# Nanobody design against a cyanophycin synthase-like domain

The target is the cyanophycin synthase-like N-terminal domain-containing protein of Berryella wangjianweii: MQAGDPRQSRFQVRRIRIRADRLECTVCVPCPELRRTTPKIAQEALAMRPSLAHHACINERGRTFRAVLDDTATPHLFEHFVVDCQVRRAHDAHRTFVGTTCWICEREGLALVELSFADDLQALDAVREAAGLMNELLGRCCS

The starting binder is a 113-residue nanobody: DVQLVESGGGLVQPGGSLRLSCAASESISRFFIMAWYRQGPGEQRELVAVIAGSGNANYADSVKGRFTISRDNAKNMVYLLMSNLRPEDTAVYYCNRGGFSPWGQGTQVTVSS

In silico complex, binder last:
Amino acid sequence: MQAGDPRQSRFQVRRIRIRADRLECTVCVPCPELRRTTPKIAQEALAMRPSLAHHACINERGRTFRAVLDDTATPHLFEHFVVDCQVRRAHDAHRTFVGTTCWICEREGLALVELSFADDLQALDAVREAAGLMNELLGRCCS
Amino acid sequence: DVQLVESGGGLVQPGGSLRLSCAASESISRFFIMAWYRQGPGEQRELVAVIAGSGNANYADSVKGRFTISRDNAKNMVYLLMSNLRPEDTAVYYCNRGGFSPWGQGTQVTVSS
């Protein structure tokens, strides 16, 4: 049951619950060493999506996601990928999306990512795309 | 859902001080940040202060130097120490973890002569 499970993607979206005011995504990062970003992961994430640097972000280091990007939880990076994917699907430049992330059980790599949304089907597509970006990113940065 | 109960508000004169408390129903150590917001009459809710698990904090420009956010993980408490209060600080103050429901009832702070 351990190593070799074909479902061992490096970033897993385990459950999505649609609430009136948000999506709740339960995500898992099975590999402990991939649960925090590094400067290398940050550099590669910005190469994939430069707009991440400018996302407004409530954090202890500043007012943008760039302030914490090189040392934050990888589920927090996923949150910002989903925000980015939602913005790109929304044609209205005034449409904004917000999110927040916390650990459900950090020791198991299990986190809750909450995201506002406009259209539930577009939001689900955004989550699917963001998960793909996370797995591409973590695959390139894992040796 | 995490339940959050705010307390410690009241009527205070300009220049006075108050300490707000936020009791959480779950361990706050798992949250990346905890924050205080406020909403004045006829206004939108605004971010006032944020504190990370590390204890590092960030503040809105309007309160920087006058307010201090802190946390006590052992007691599942978040605090906001407000000093040198001004009439424009009059608002209902809320504790939250990211701006999503559920919100608590808040605690009213009124700064008036």

The site spans target strand residues G99 to I104 and E114, helix residue H76, and loops carrying R22 and I58 to R63. Numbering is sequential along each chain rather than by an antibody scheme, and all replacements are in the binder. Every structure and every verdict on binding is computed, not measured.

## CDR1 and CDR2

Trial 1 makes I33->V and N58->K in the starting design. Binder I33 grazes target I58, and binder N58 hydrogen-bonds to the backbone of target N59 and G62. The pair is expected to hurt and is dropped. No reliable pose emerges, but lysine may be a poor substitute for a short amide against that backbone.

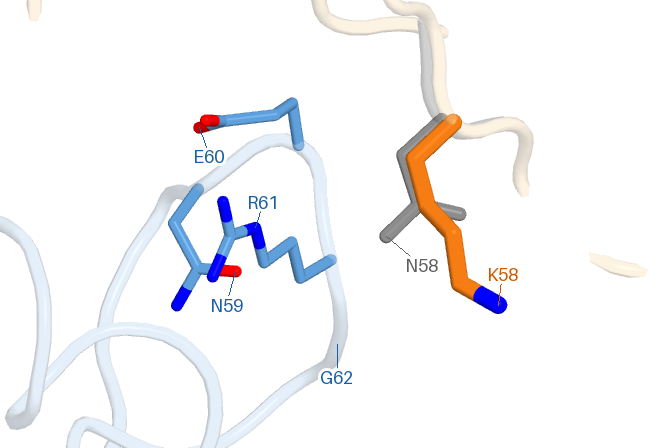
N58->K beside target N59 to G62, with the old side chain gray, the new one orange and target residues blue. In every panel, a dashed line is a polar contact in that particular model; the description keeps to bonds found in a majority of the models.

Trial 2 combines F32->L and G53->S. Binder F32 rests on target A73, H76, T101, C102 and W103, while G53 has no stable contact. The calculation strongly favors this design, making it the current lead. L32 keeps target A73, H76 and T101, and S53 also lacks a steady partner. A smaller hydrophobic group may sit better between helix and strand, though serine could contribute by stiffening CDR2.

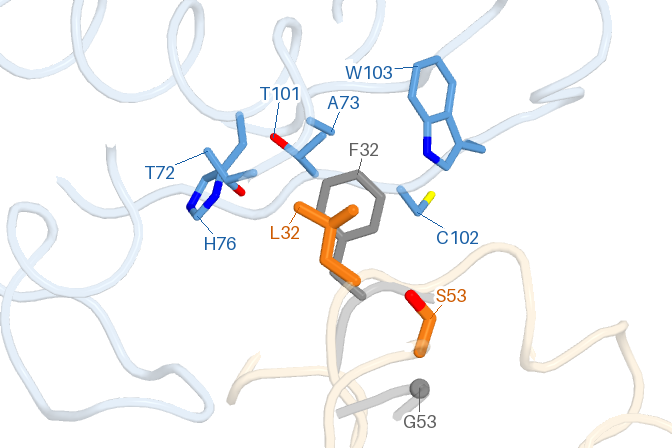
F32->L and G53->S with target A73, H76 and T101 to W103.

## CDR3 and its neighbors

Trial 3 brings Y59->W and R97->K. Binder Y59 brushes target R63, and R97 forms a salt bridge with target E114 close to the positive target R22. The change is expected to help, and both replacements join the current lead. K97 keeps the bridge, is clear of R22 and adds a backbone hydrogen bond to target T100. Less repulsion is one possible reason, although W59, with no steady contact, could act indirectly.

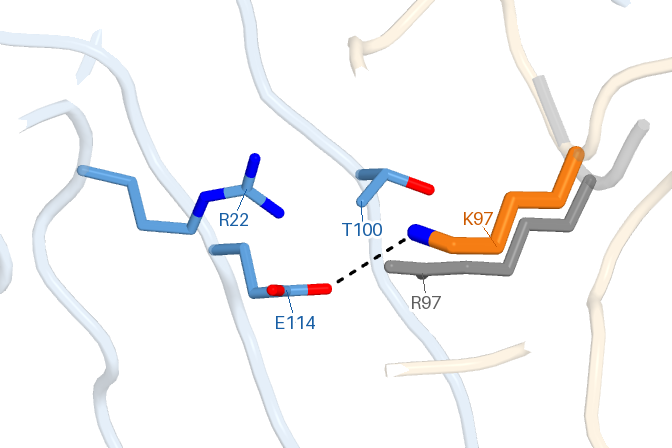
R97->K with target R22, T100 and E114.

Trial 4 pairs R30->N with F100->I. Binder R30 hydrogen-bonds to the backbone of target W103, and F100 covers target R22, V98, G99, T100, E114 and L115. Heavily disfavored by the calculation, the pair is discarded. N30 retains the backbone-to-backbone bond, but I100 reaches only T100 and E114. A branched side chain probably cannot cover this patch as a flat ring does.

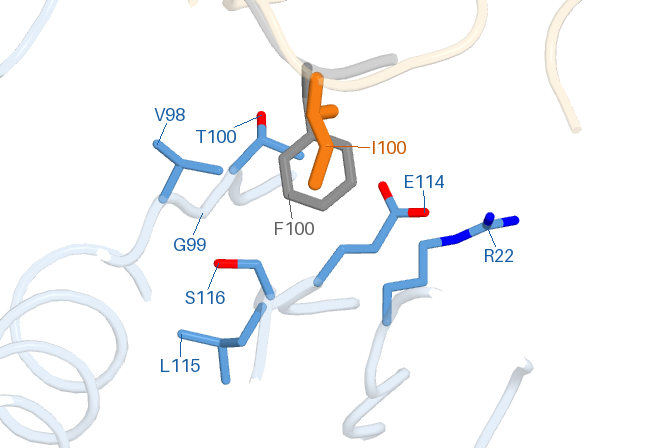
F100->I with target R22, V98 to T100 and E114 to S116.

Trial 5 makes K97->R and S101->P. Binder K97 bonds to target T100 and E114, and the backbone of S101 to target R22. The calculation favors the result, now the current lead. R97 keeps the salt bridge but loses the T100 bond and again approaches R22, while P101 preserves the backbone bond. The contacts do not explain the gain, though proline may steady CDR3. Lysine and arginine have now each appeared at 97 in an improved design.

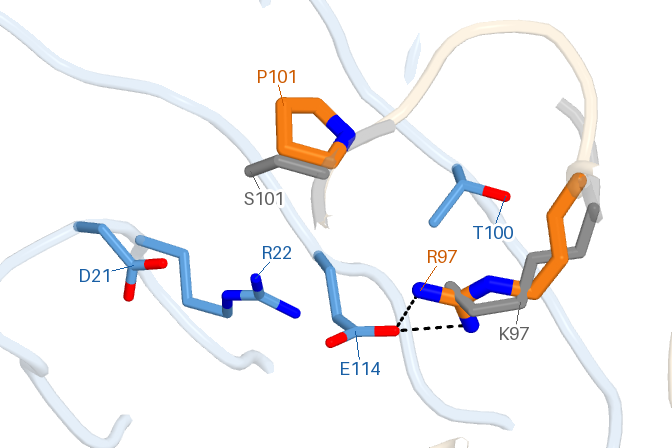
K97->R and S101->P with target D21, R22, T100 and E114.

## CDR1 and CDR3 along the strands

Trial 6 tries F31->I and P102->W. Binder F31 lies against target C102, and P102 only skims target R22. Together they are expected to hurt badly, and the lead is unchanged. W102 gains packing on target D21 and R22 and a hydrogen bond to D21, but I31 hardly reaches C102. Binder V50 also loses target I58 and F100 loses target L115, suggesting that the bulky tryptophan shifts the binder.

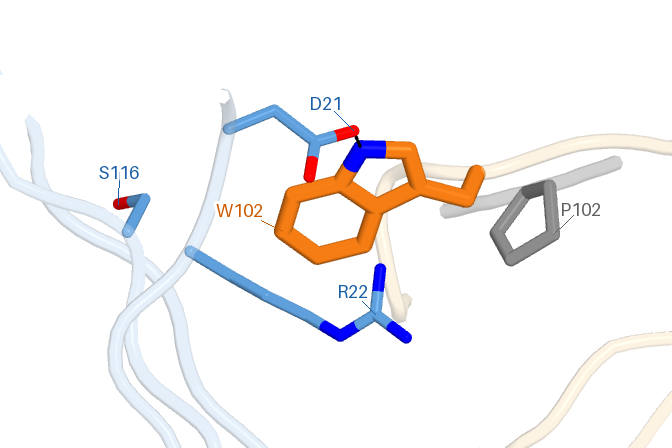
P102->W with target D21, R22 and S116.

Trial 7 couples S29->F with F31->I. Binder S29 has no lasting contact, while F31 touches target C102. This combination is favored by the calculation and becomes the current lead. F29 settles on target C102 and I104, I31 holds C102, and binder L32 gains a backbone-to-backbone hydrogen bond with target T101. Covering more hydrophobic strand surface plausibly outweighs hydrogen bonds lost at binder R30 and P101. Evidently I31 is acceptable in this setting.

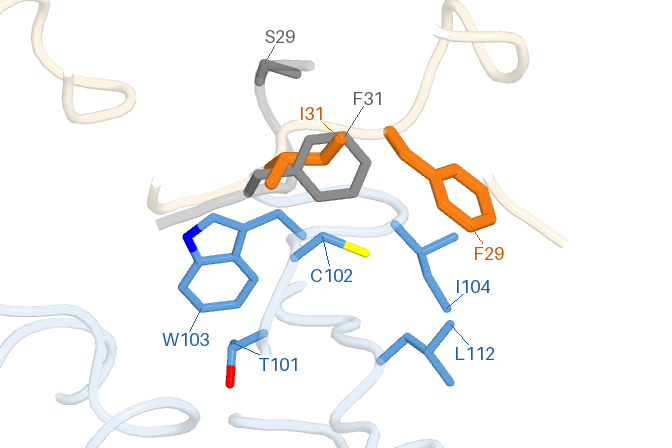
S29->F and F31->I with target T101 to I104 and L112, the old binder overlaid on the new pose.

Trial 8 introduces R30->H and F100->H. Binder R30 pairs backbones with target W103, and F100 fills the patch between target R22 and L115. The calculation strongly disfavors the variant, so the lead stays. Without a trustworthy pose the cause is uncertain, but histidine may be too small and polar for that patch.

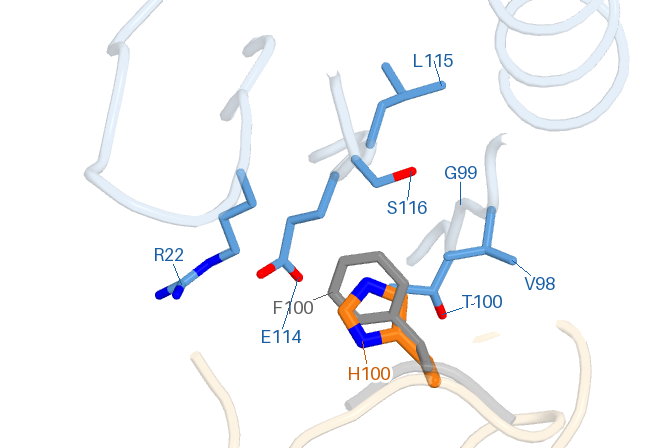
F100->H with target R22, V98 to T100 and E114 to S116, the variant overlaid on the earlier pose.

Trial 9 makes R97->K and F100->I, changing the binder's salt bridge to target E114 and its ring over target V98 to T100. These are expected to hurt considerably and are not kept. No dependable pose is found. Since K97 was tolerated earlier, I100 is the likelier cause.

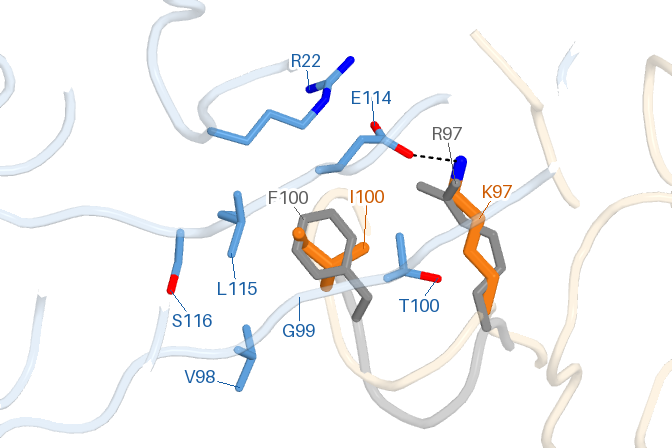
R97->K and F100->I with target R22, V98 to T100 and E114 to S116.

## CDR2, CDR3 and the target loops

Trial 10 combines V50->I and F100->Y. Binder V50 sits on target I58 and N59, and F100 on its usual patch. The pair is disfavored by the calculation, though not severely, and is set aside. I50 keeps both partners, whereas Y100 loses target R22 and L115. The added hydroxyl may displace the ring, at a cost that a new salt bridge between binder R30 and target E106 does not repay.

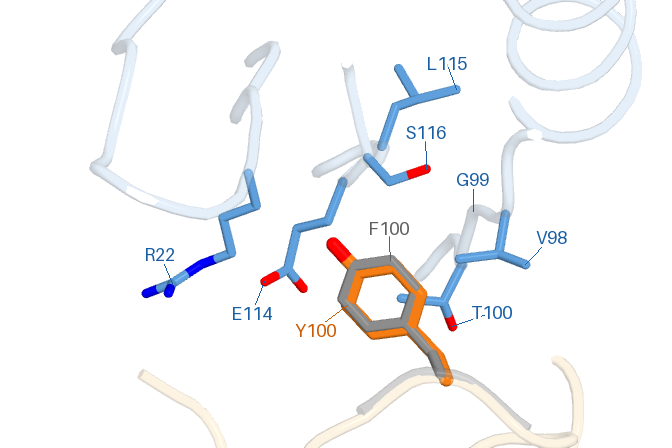
F100->Y with target R22, V98 to T100 and E114 to S116.

Trial 11 tries R97->L and P101->W. Binder R97 bridges to target E114, and P101 lightly touches target V98. The change is expected to hurt greatly, leaving the lead in place. The pose is unresolved, but leucine cannot form the salt bridge, and tryptophan may crowd the loop.

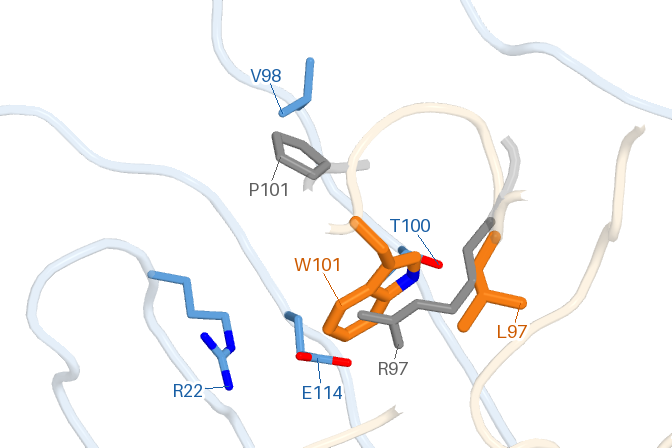
R97->L and P101->W with target R22, V98, T100 and E114, the variant overlaid on the earlier pose.

Trial 12 makes F29->W and V50->F. Binder F29 covers target C102 and I104, and V50 meets target I58 and N59. The calculation strongly disfavors both together, and neither is kept. No convincing pose results; either larger side chain may overfill its space.

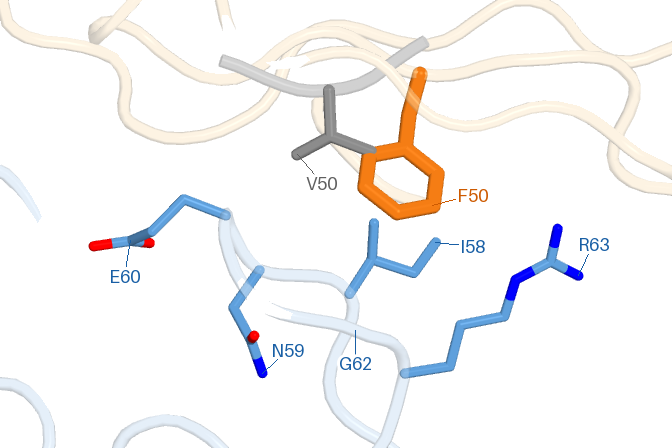
V50->F with target I58 to E60, G62 and R63.

## CDR1 at the strand edge

Trial 13 applies F29->S and L32->F. Binder F29 lies on target C102 and I104, while L32 touches target A73, H76, T101 and C102. Restoring these starting residues is expected to hurt sharply, so the lead holds. S29 has no stable partner, and binder I31 loses C102. F32 adds target W103 but lacks the backbone bond to T101, suggesting that the ring holds CDR1 away from the strand.

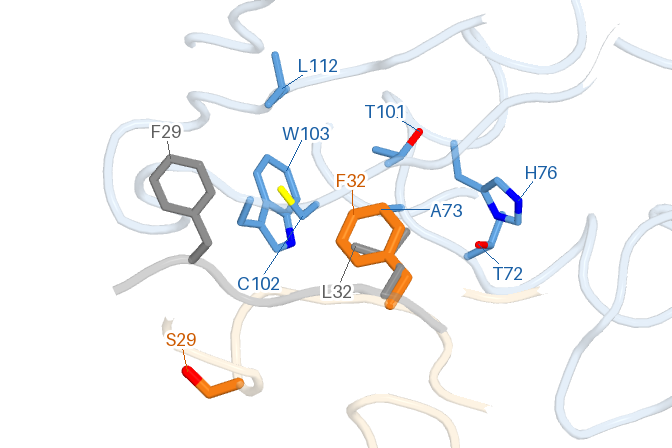
F29->S and L32->F with target A73, H76, T101 to W103 and L112.

Trial 14 pairs R30->E with F100->T. Binder R30 bonds to the backbone of target W103, and F100 spans target V98 to T100 and its neighbors. Strongly disfavored by the calculation, the variant is dropped. There is no reliable pose to inspect, but threonine is probably too small, and glutamate might repel target E106.

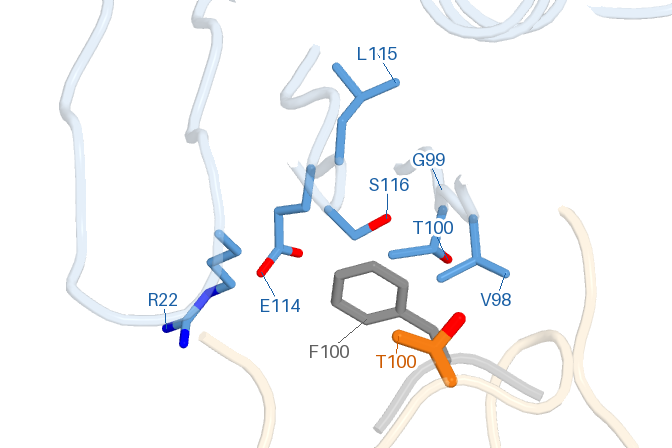
F100->T with target R22, V98 to T100 and E114 to S116, the variant overlaid on the earlier pose.

Trial 15 makes I28->L and L32->F. Binder I28 grazes target W103 and I104, and L32 nestles by target H76 while pairing backbones with T101. This pair is expected to hurt substantially and is not adopted. Its pose is uncertain, though the outcome fits a preference for leucine at 32.

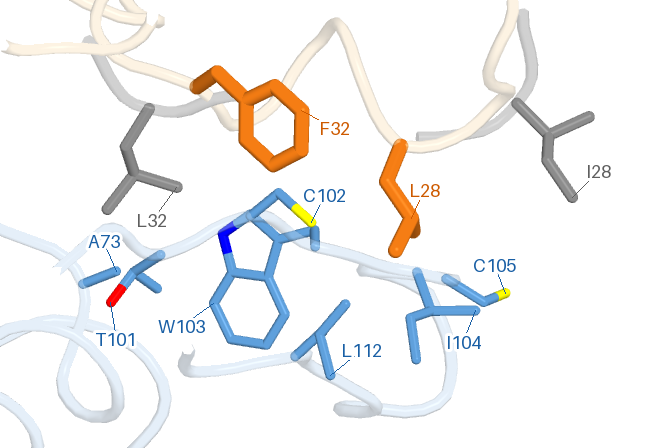
I28->L and L32->F with target A73, T101 to C105 and L112, the variant overlaid on the earlier pose.

## The resulting interface

The best design comes from trial 7 and carries S29->F, F31->I, F32->L, G53->S, Y59->W and S101->P. It has a confident modelled interface and is strongly favored over the start.

Its sequence is: DVQLVESGGGLVQPGGSLRLSCAASESIFRILIMAWYRQGPGEQRELVAVIASSGNANWADSVKGRFTISRDNAKNMVYLLMSNLRPEDTAVYYCNRGGFPPWGQGTQVTVSS

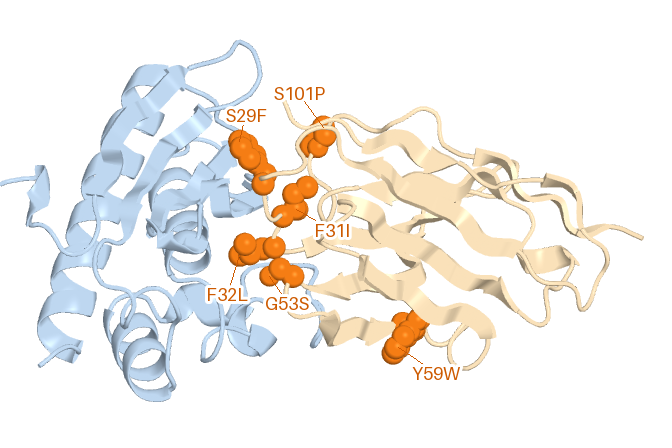
The final complex, with the target pale blue, the binder pale orange and side chains that differ from the start as orange spheres.

## What the target wants

Replacements came in pairs, so single-position preferences are inferences. The predictions favor a CDR1 that lies along the target strand, with binder F29 on target C102 and I104, leucine at 32 beside target A73 and H76, and backbone bonds from binder 30 and 32 to target W103 and T101.

In CDR3, they favor phenylalanine at 100, a positive side chain at 97 facing target E114, and proline at 101. Against the target's I58 to R63 loop, they favor keeping binder V50 small and hydrophobic and binder N58 short and polar.

Designs with isoleucine, histidine, threonine or tyrosine at 100 are disfavored, as are those that remove the charge at 97. The predictions also argue against phenylalanine at 32 or 50 and tryptophan at 29, 101 or 102.